# Fitting a helical minibinder to a mixed polar and nonpolar surface

A site that mixes exposed nonpolar groups with acids and amides poses a chemical problem: a binder has to cover the former without stripping water from the latter and leaving them unpaired. The site here belonged to an iron-sulfur cluster biosynthesis family protein from Paenibacillus, and the binder was a helical miniprotein of 67 residues. All structures and outcomes came from computation, with no experimental measurement behind them.

Target sequence: MHIQITDLAAQRLTESLNDQPGYFKVFYDMEGCGCNGIVVLLIVDEPAALDEQIETNLVPFYVDPKHQLNLESSMKLDSQANYSAYTLSSDSGVISSNLRLRDARAAAVGTASASDACML

Starting binder: SRDERRIRLVLWFAEQFERNGGRPSEVLLSILRRRLEEVKNGTSPAAKELRSAARELIAKIERAMNQ

The two are predicted to dock like this:
Amino acid sequence: MHIQITDLAAQRLTESLNDQPGYFKVFYDMEGCGCNGIVVLLIVDEPAALDEQIETNLVPFYVDPKHQLNLESSMKLDSQANYSAYTLSSDSGVISSNLRLRDARAAAVGTASASDACML
Amino acid sequence: SRDERRIRLVLWFAEQFERNGGRPSEVLLSILRRRLEEVKNGTSPAAKELRSAARELIAKIERAMNQ
Repeated sequence: MHIQITDLAAQRLTESLNDQPGYFKVFYDMEGCGCNGIVVLLIVDEPAALDEQIETNLVPFYVDPKHQLNLESSMKLDSQANYSAYTLSSDSGVISSNLRLRDARAAAVGTASASDACML
Repeated sequence: SRDERRIRLVLWFAEQFERNGGRPSEVLLSILRRRLEEVKNGTSPAAKELRSAARELIAKIERAMNQ
């Protein structure tokens, strides 16, 4: 399983890290539309222990193995120049033309108890 | 500071490069060269450190690409 990342997409992904370490994870949100899952790109603090690694030409990406059946063996990630969205496609066609990036790192979410929030 | 955070990110990329077996990456080179250009005129200690870290990783990637 491989994702080829374009130069523009790699630059925008790097900028989205906001100069903080983070891991990219492909996530399928099956609750969103009822019949088709909505694929999202997440930034997470750490990949889960059971996440599968996806080889890329930038840094490794990750996917929950229960969702990898929705992905293809060879994919391309491109960036829309005038939007924050990405295009994820494969040899068989477009997987998502409006792939959204969501920063799910603990510092970015900003939700915690008051005593726990001070740690970050 | 912004430069200190950028140093941290460059070092993280260096770690990912090593974890990935030192594989060549044109897009990573492009990113590092752009970061180096952004701080080429900086005089702060952090800007100098950032340039040094970025140059070191660039050299590693270029050697891997020339194998």

In the starting model, the binder's first helix lay across target T14, L17, the loop from D19 to G22, Y23 and V59. The following loop reached target E55 and N57, and the second helix ran along the target helix carrying D7, A10, Q11 and T14. Each trial was made on, and compared with, the best design so far, called the template.

## The two contacting helices

Trial 1 combined R2Q, R6A and N20M in the first helix. R2 had grazed target D19, R6 had rested against it, and N20 had only brushed target Q53 and P60. The design ranked higher and became the template. M20 settled against target T56, L58, V59 and P60, while both other positions loosened from D19. Covering that largely nonpolar patch probably outweighed the loss, although the substitutions were not separated.

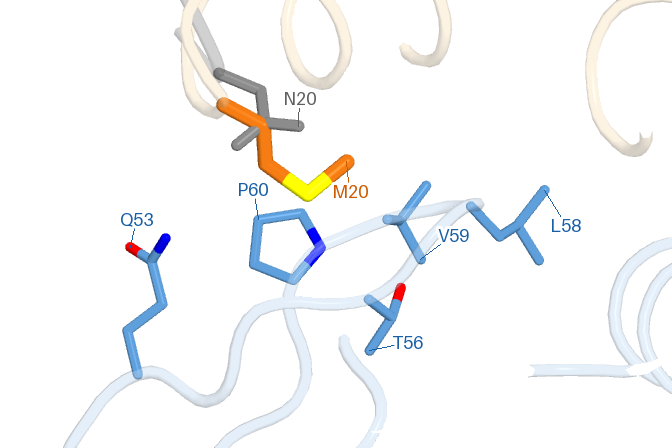
N20M near target Q53, T56, L58, V59 and P60, with the old side chain gray, the new one orange and target residues blue. Each close-up shows one of several predicted models, with close polar atoms joined by dashes; a bond that most other predictions lack is treated as absent in the text.

Trial 2 paired Q2R with I31V in the second helix. Q2 had lacked a steady partner, whereas I31 had touched target A10 and T14. The pair was predicted to be advantageous and was carried forward. V31 kept both contacts and added target Q11, and R2 again grazed target D19, though binder R23 lost its salt bridge to target E55. Either a neater fit between the helices or the restored positive charge could have helped.

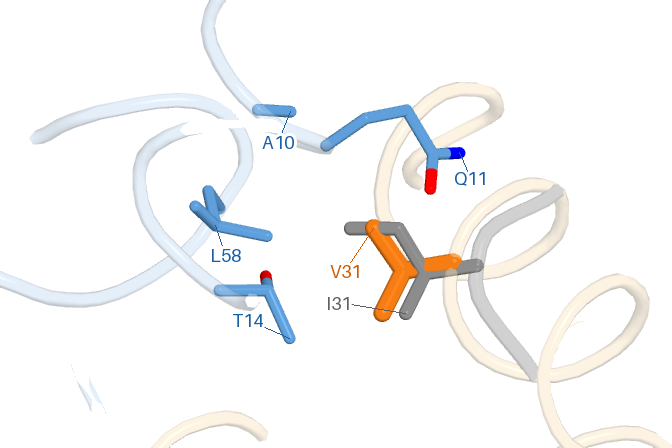
I31V beside target A10, Q11, T14 and L58.

Trial 3 introduced W12H and S30N. In the first helix, W12 had covered target P21, G22, Y23 and V59 and hydrogen-bonded to Y23; in the second, S30 had hydrogen-bonded to target D7 and Q11. The design ranked lower and was dropped. H12 bonded to the backbone of target G22 but missed V59, N30 lost both hydrogen bonds, and binder V27 lost packing. The smaller ring may have covered too little, or the longer amide may have fitted poorly.

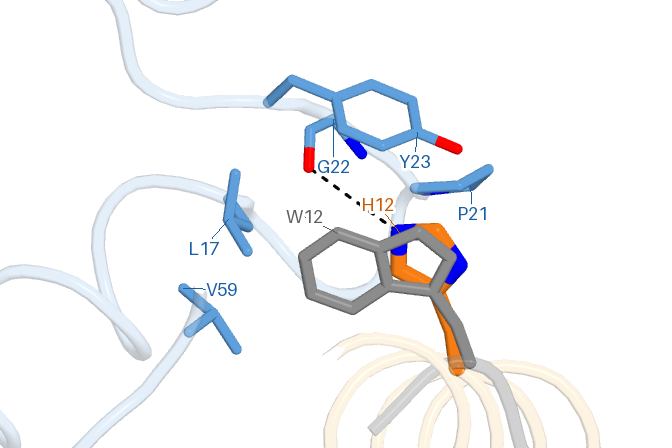
W12H among target L17, P21, G22, Y23 and V59.

Trial 4 made F13M alone, where the first-helix phenylalanine had contacted target T14, L58 and V59. It ranked higher and became the template. Methionine touched the same residues, so its contacts did not explain the gain. Perhaps a flexible chain was easier to accommodate than a rigid ring.

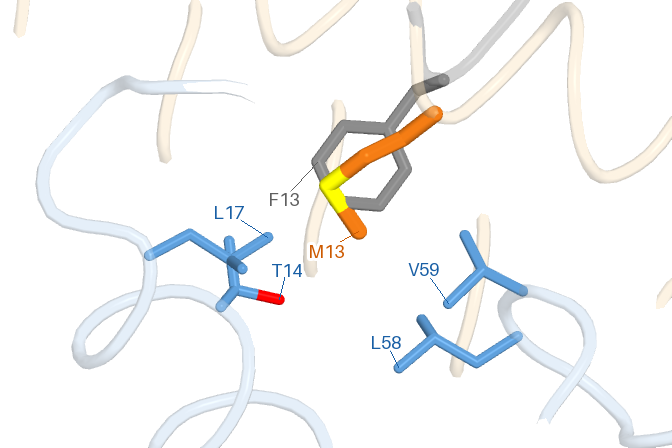
F13M facing target T14, L17, L58 and V59.

## Around target D19 and the start of the first helix

Trial 5 joined L9A to R34K. L9 had lain against target L17 and D19, and R34, in the second helix, against target Q11. The combination was predicted to be damaging, and the template stayed. A9 retained only D19, while K34 kept Q11 and added a hydrogen bond to it. Alanine's failure to reach the target leucine seemed the likelier cause.

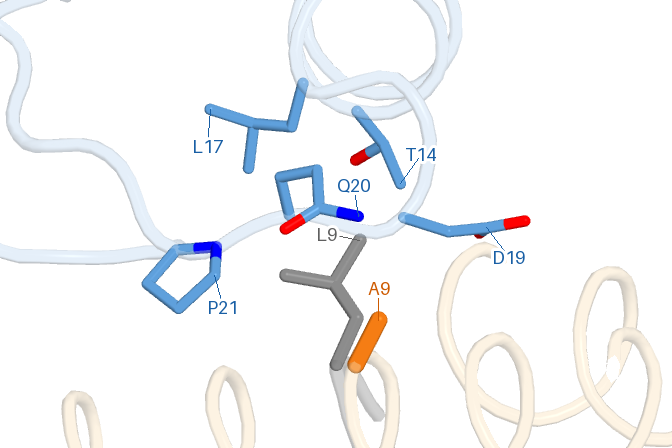
L9A near target T14, L17, D19, Q20 and P21.

Trial 6 brought together D3P, A6R and A54L. A6 had scarcely reached target D19, and neither D3 nor third-helix A54 had a steady target contact. The design ranked higher, and all three substitutions were kept. R6 formed a salt bridge with D19, and binder R5 and W12 gained contacts, although binder M13 lost its packing on the target. Charge pairing was a plausible contributor, but proline near the helix start or leucine in the third helix could have acted through the binder's fold.

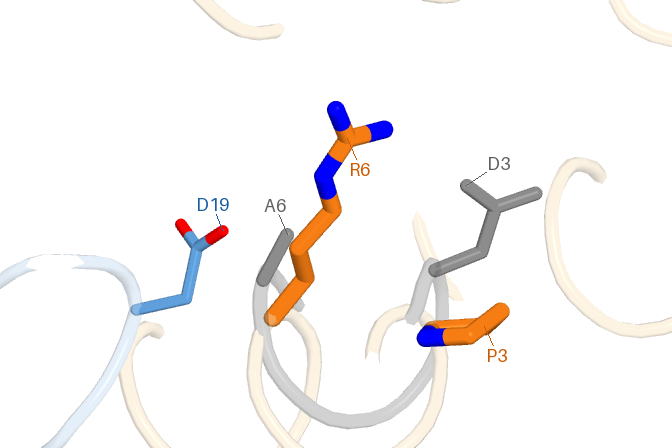
A6R and D3P with target D19.

Trial 7 tested L9F at the leucine that touched target L17 and D19. It was predicted to be tolerated, leaving the template unchanged. The ring kept those partners and also reached target T14 and Q20. There appeared to be room for a larger side chain, but no net reward for filling it.

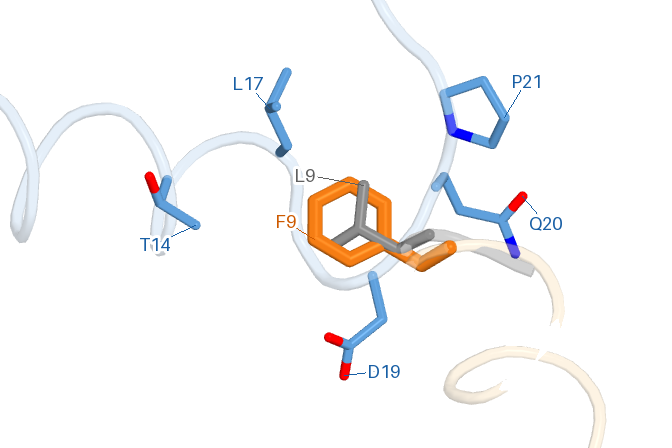
L9F against target T14, L17, D19, Q20 and P21.

Trial 8 made E4A and I7V in the first helix and G42D in a loop, all at positions without steady target contact. The ranking hardly moved, and none was retained. The new residues also stayed clear of the target. Binder R6 lost its salt bridge to target D19, suggesting that this pairing was not essential.

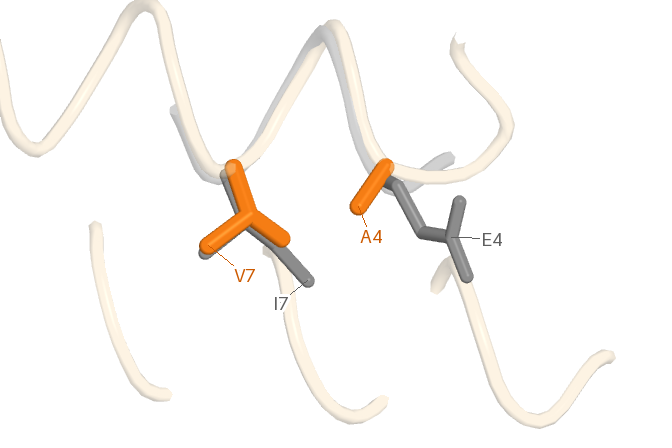
E4A and I7V, with no target residue close enough to draw.

## The central patch and its surroundings

Trial 9 combined R8L, Q16K and V31A. In the first helix, R8 had touched target P21 and Q16 target V59 and P60, while V31 had sat against target A10, Q11 and T14. The design ranked far lower and was discarded. L8 and A31 had no steady partners, K16 shifted to target Y23, and binder W12 lost its hydrogen bond to Y23 and its contact with V59. Packing lost at several places probably added up, even though binder M13 regained contacts.

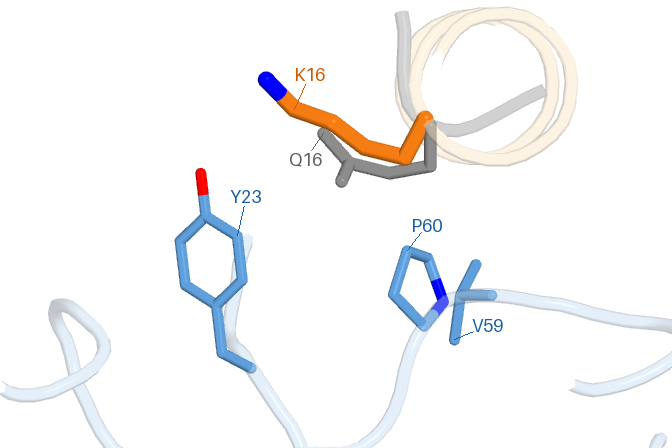
Q16K beside target Y23, V59 and P60.

Trial 10 took E4A by itself, replacing a glutamate with no steady target partner. It ranked about level with the template and was not adopted. Alanine likewise made no contact. Binder L9 slipped off target L17 without evident cost, a reason not to blame trial 5 on that contact alone.

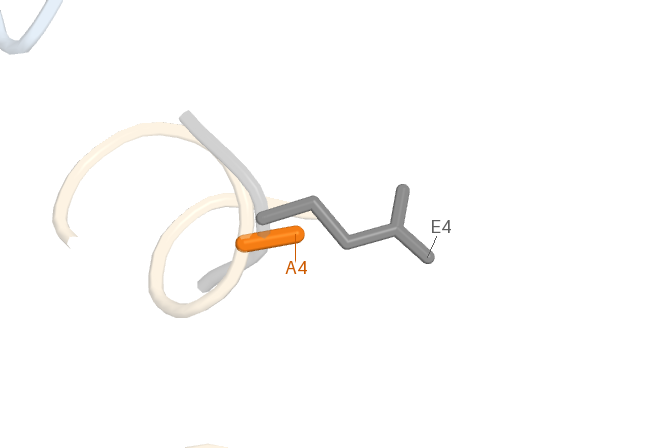
E4A, with no target residue within drawing distance.

Trial 11 made W12M, E15R and R35M. W12 had spanned target P21, G22, Y23 and V59, first-helix E15 had no steady partner, and second-helix R35 had leaned on target T14. The set was predicted to be strongly damaging and was dropped. M12 kept only P21 and G22, R15 found no partner, and M35 merely grazed T14. Losing the broad indole and its hydrogen bond to Y23 was a likely cause, though the other substitutions may have contributed.

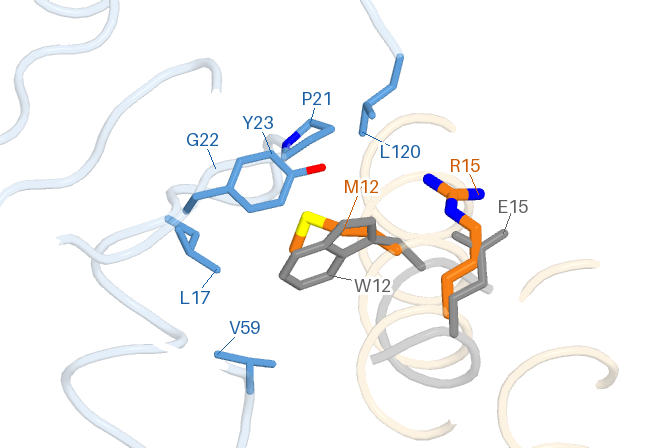
W12M and E15R with target L17, P21, G22, Y23, V59 and L120.

Trial 12 tested M20Y, where methionine had rested on target T56, V59 and P60. This single substitution ranked far lower, so methionine stayed. Tyrosine contacted target Q53, E55, T56 and P60 and hydrogen-bonded to the backbones of E55 and T56. However, it left V59, and binder Q16 lost P60. The rigid phenol apparently reached toward more polar ground, where new hydrogen bonds did not repay the disturbed nonpolar packing.

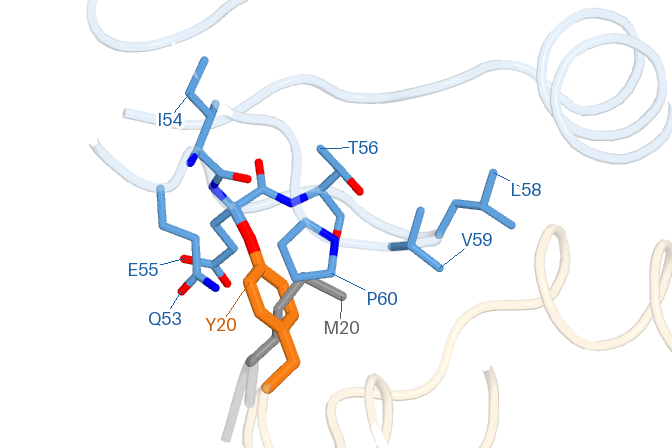
M20Y among target Q53, I54, E55, T56, L58, V59 and P60.

## The flanks of the interface

Trial 13 paired L9I with R19I in the first helix. L9 had contacted target L17 and D19, and binder R19 had only brushed target Y23, Q53 and Y62. The pair was predicted to be tolerated but was not carried forward. I9 lay against target D19, Q20 and P21, I19 grazed target Q53 and P60, and binder W12 picked up L17. Contacts seemed to redistribute without net cost, even as binder R6 again lost its salt bridge.

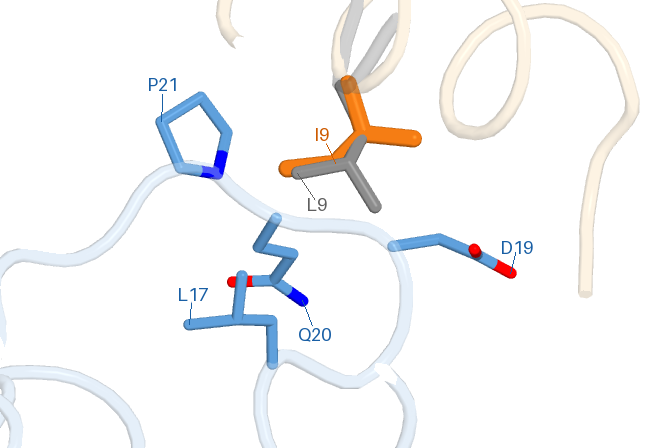
L9I near target L17, D19, Q20 and P21.

Trial 14 made L11R at a first-helix position lacking steady target contact. The ranking was essentially unchanged, and the template stood. Arginine found no partner either, presumably because this position faced away from the site.

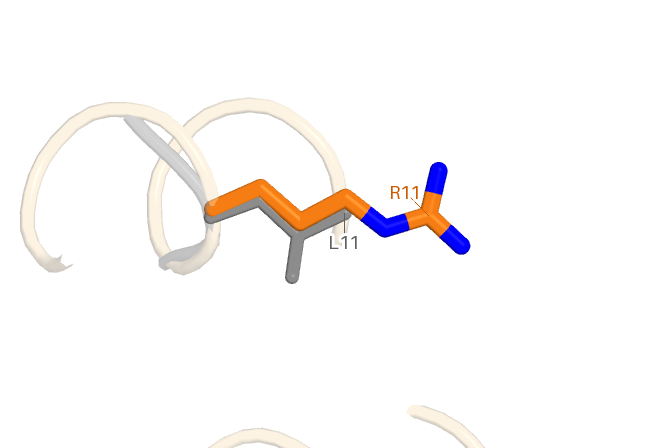
L11R, with no target residue near enough to show.

Trial 15 reversed a second-helix charge with E37R, where glutamate had no steady target partner. The substitution was predicted to be tolerated and was not kept. R37 also stayed out of contact, suggesting that added positive charge did little without an acid in reach.

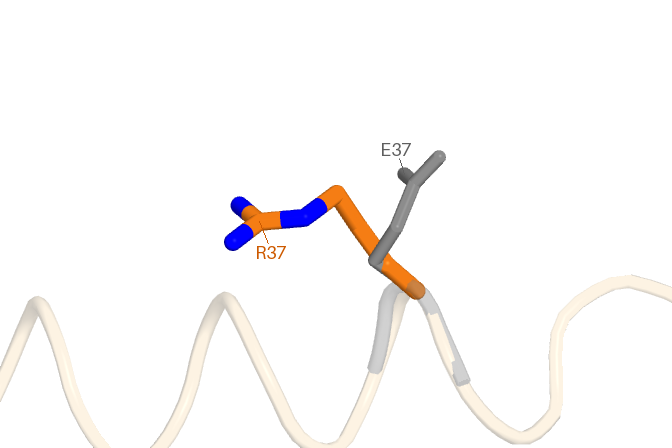
E37R, with no target residue close enough to appear.

## The target helix and its adjoining loop

Trial 16 combined R5E, L28N and R34N. R5 had lain against target D19 and Q20; in the second helix, L28 had grazed target N57 and L58, and R34 had touched target Q11. The design ranked far lower and was set aside. N28 touched target A10 and gained hydrogen bonds with target D7 and, backbone to backbone, N57, while N34 bonded to Q11. But E5 put a negative charge beside D19. That repulsion, or the loss of a leucine that may have supported the fold, could have outweighed the new bonds.

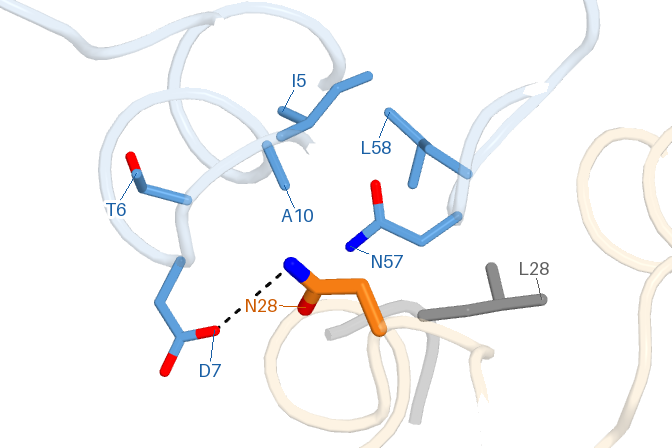
L28N among target I5, T6, D7, A10, N57 and L58.

Trial 17 introduced R5H, W12M and V31T. R5 had contacted target D19 and Q20, W12 the target's P21 to Y23 stretch and V59, and V31 target A10, Q11 and T14. The combination was predicted to be strongly damaging, and the template remained. H5 hydrogen-bonded to Q20 but left D19, M12 lost V59 and the hydrogen bond to Y23, and T31 touched target T14 and L58 while leaving A10 and Q11. Removing the indole and making position 31 polar were both plausible costs, and could not be disentangled.

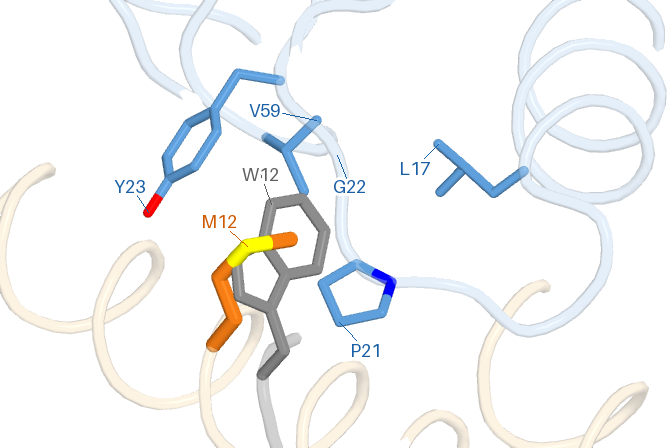
W12M beside target L17, P21, G22, Y23 and V59.

## The whole interface

The best design was the template from trial 6, which differed from the start by D3P, F13M, N20M, I31V and A54L. It ranked far higher than the starting design, and its interface was predicted with confidence.

Final binder: SRPERRIRLVLWMAEQFERMGGRPSEVLLSVLRRRLEEVKNGTSPAAKELRSALRELIAKIERAMNQ

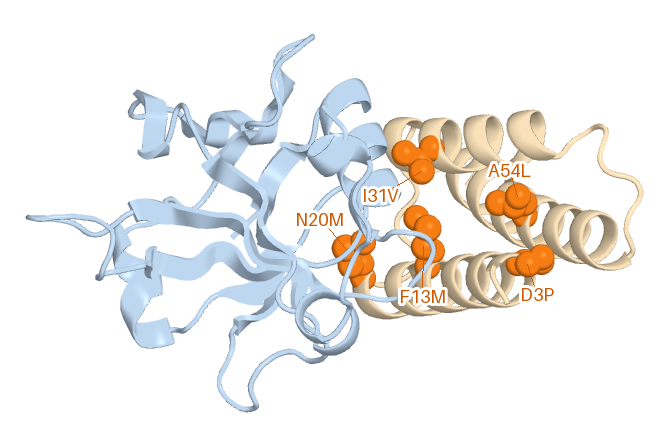
The final complex, with the target pale blue, the binder pale orange and side chains that differ from the start as orange spheres.

The predictions favored a nonpolar center built on binder W12, across target P21 to Y23 and V59, and binder M20, on target T56, V59 and P60. A compact hydrophobic residue, binder V31, suited the target helix, with binder S30 hydrogen-bonding to target D7 and Q11. Single substitutions supported methionine over tyrosine at binder position 20 and over phenylalanine at 13, although M13 ended without steady target contact. The evidence for positions 12, 30 and 31 came only from combined substitutions.

Around that center, the favored design placed arginines at binder positions 2, 5 and 6 near target D19 and kept Q16 against target V59 and P60, while position 9 accepted several large nonpolar side chains. The predictions argued against designs that replaced the tryptophan, trimmed positions 9 or 31 to alanine, set an acid beside target D19, or traded nonpolar packing for extra hydrogen bonds.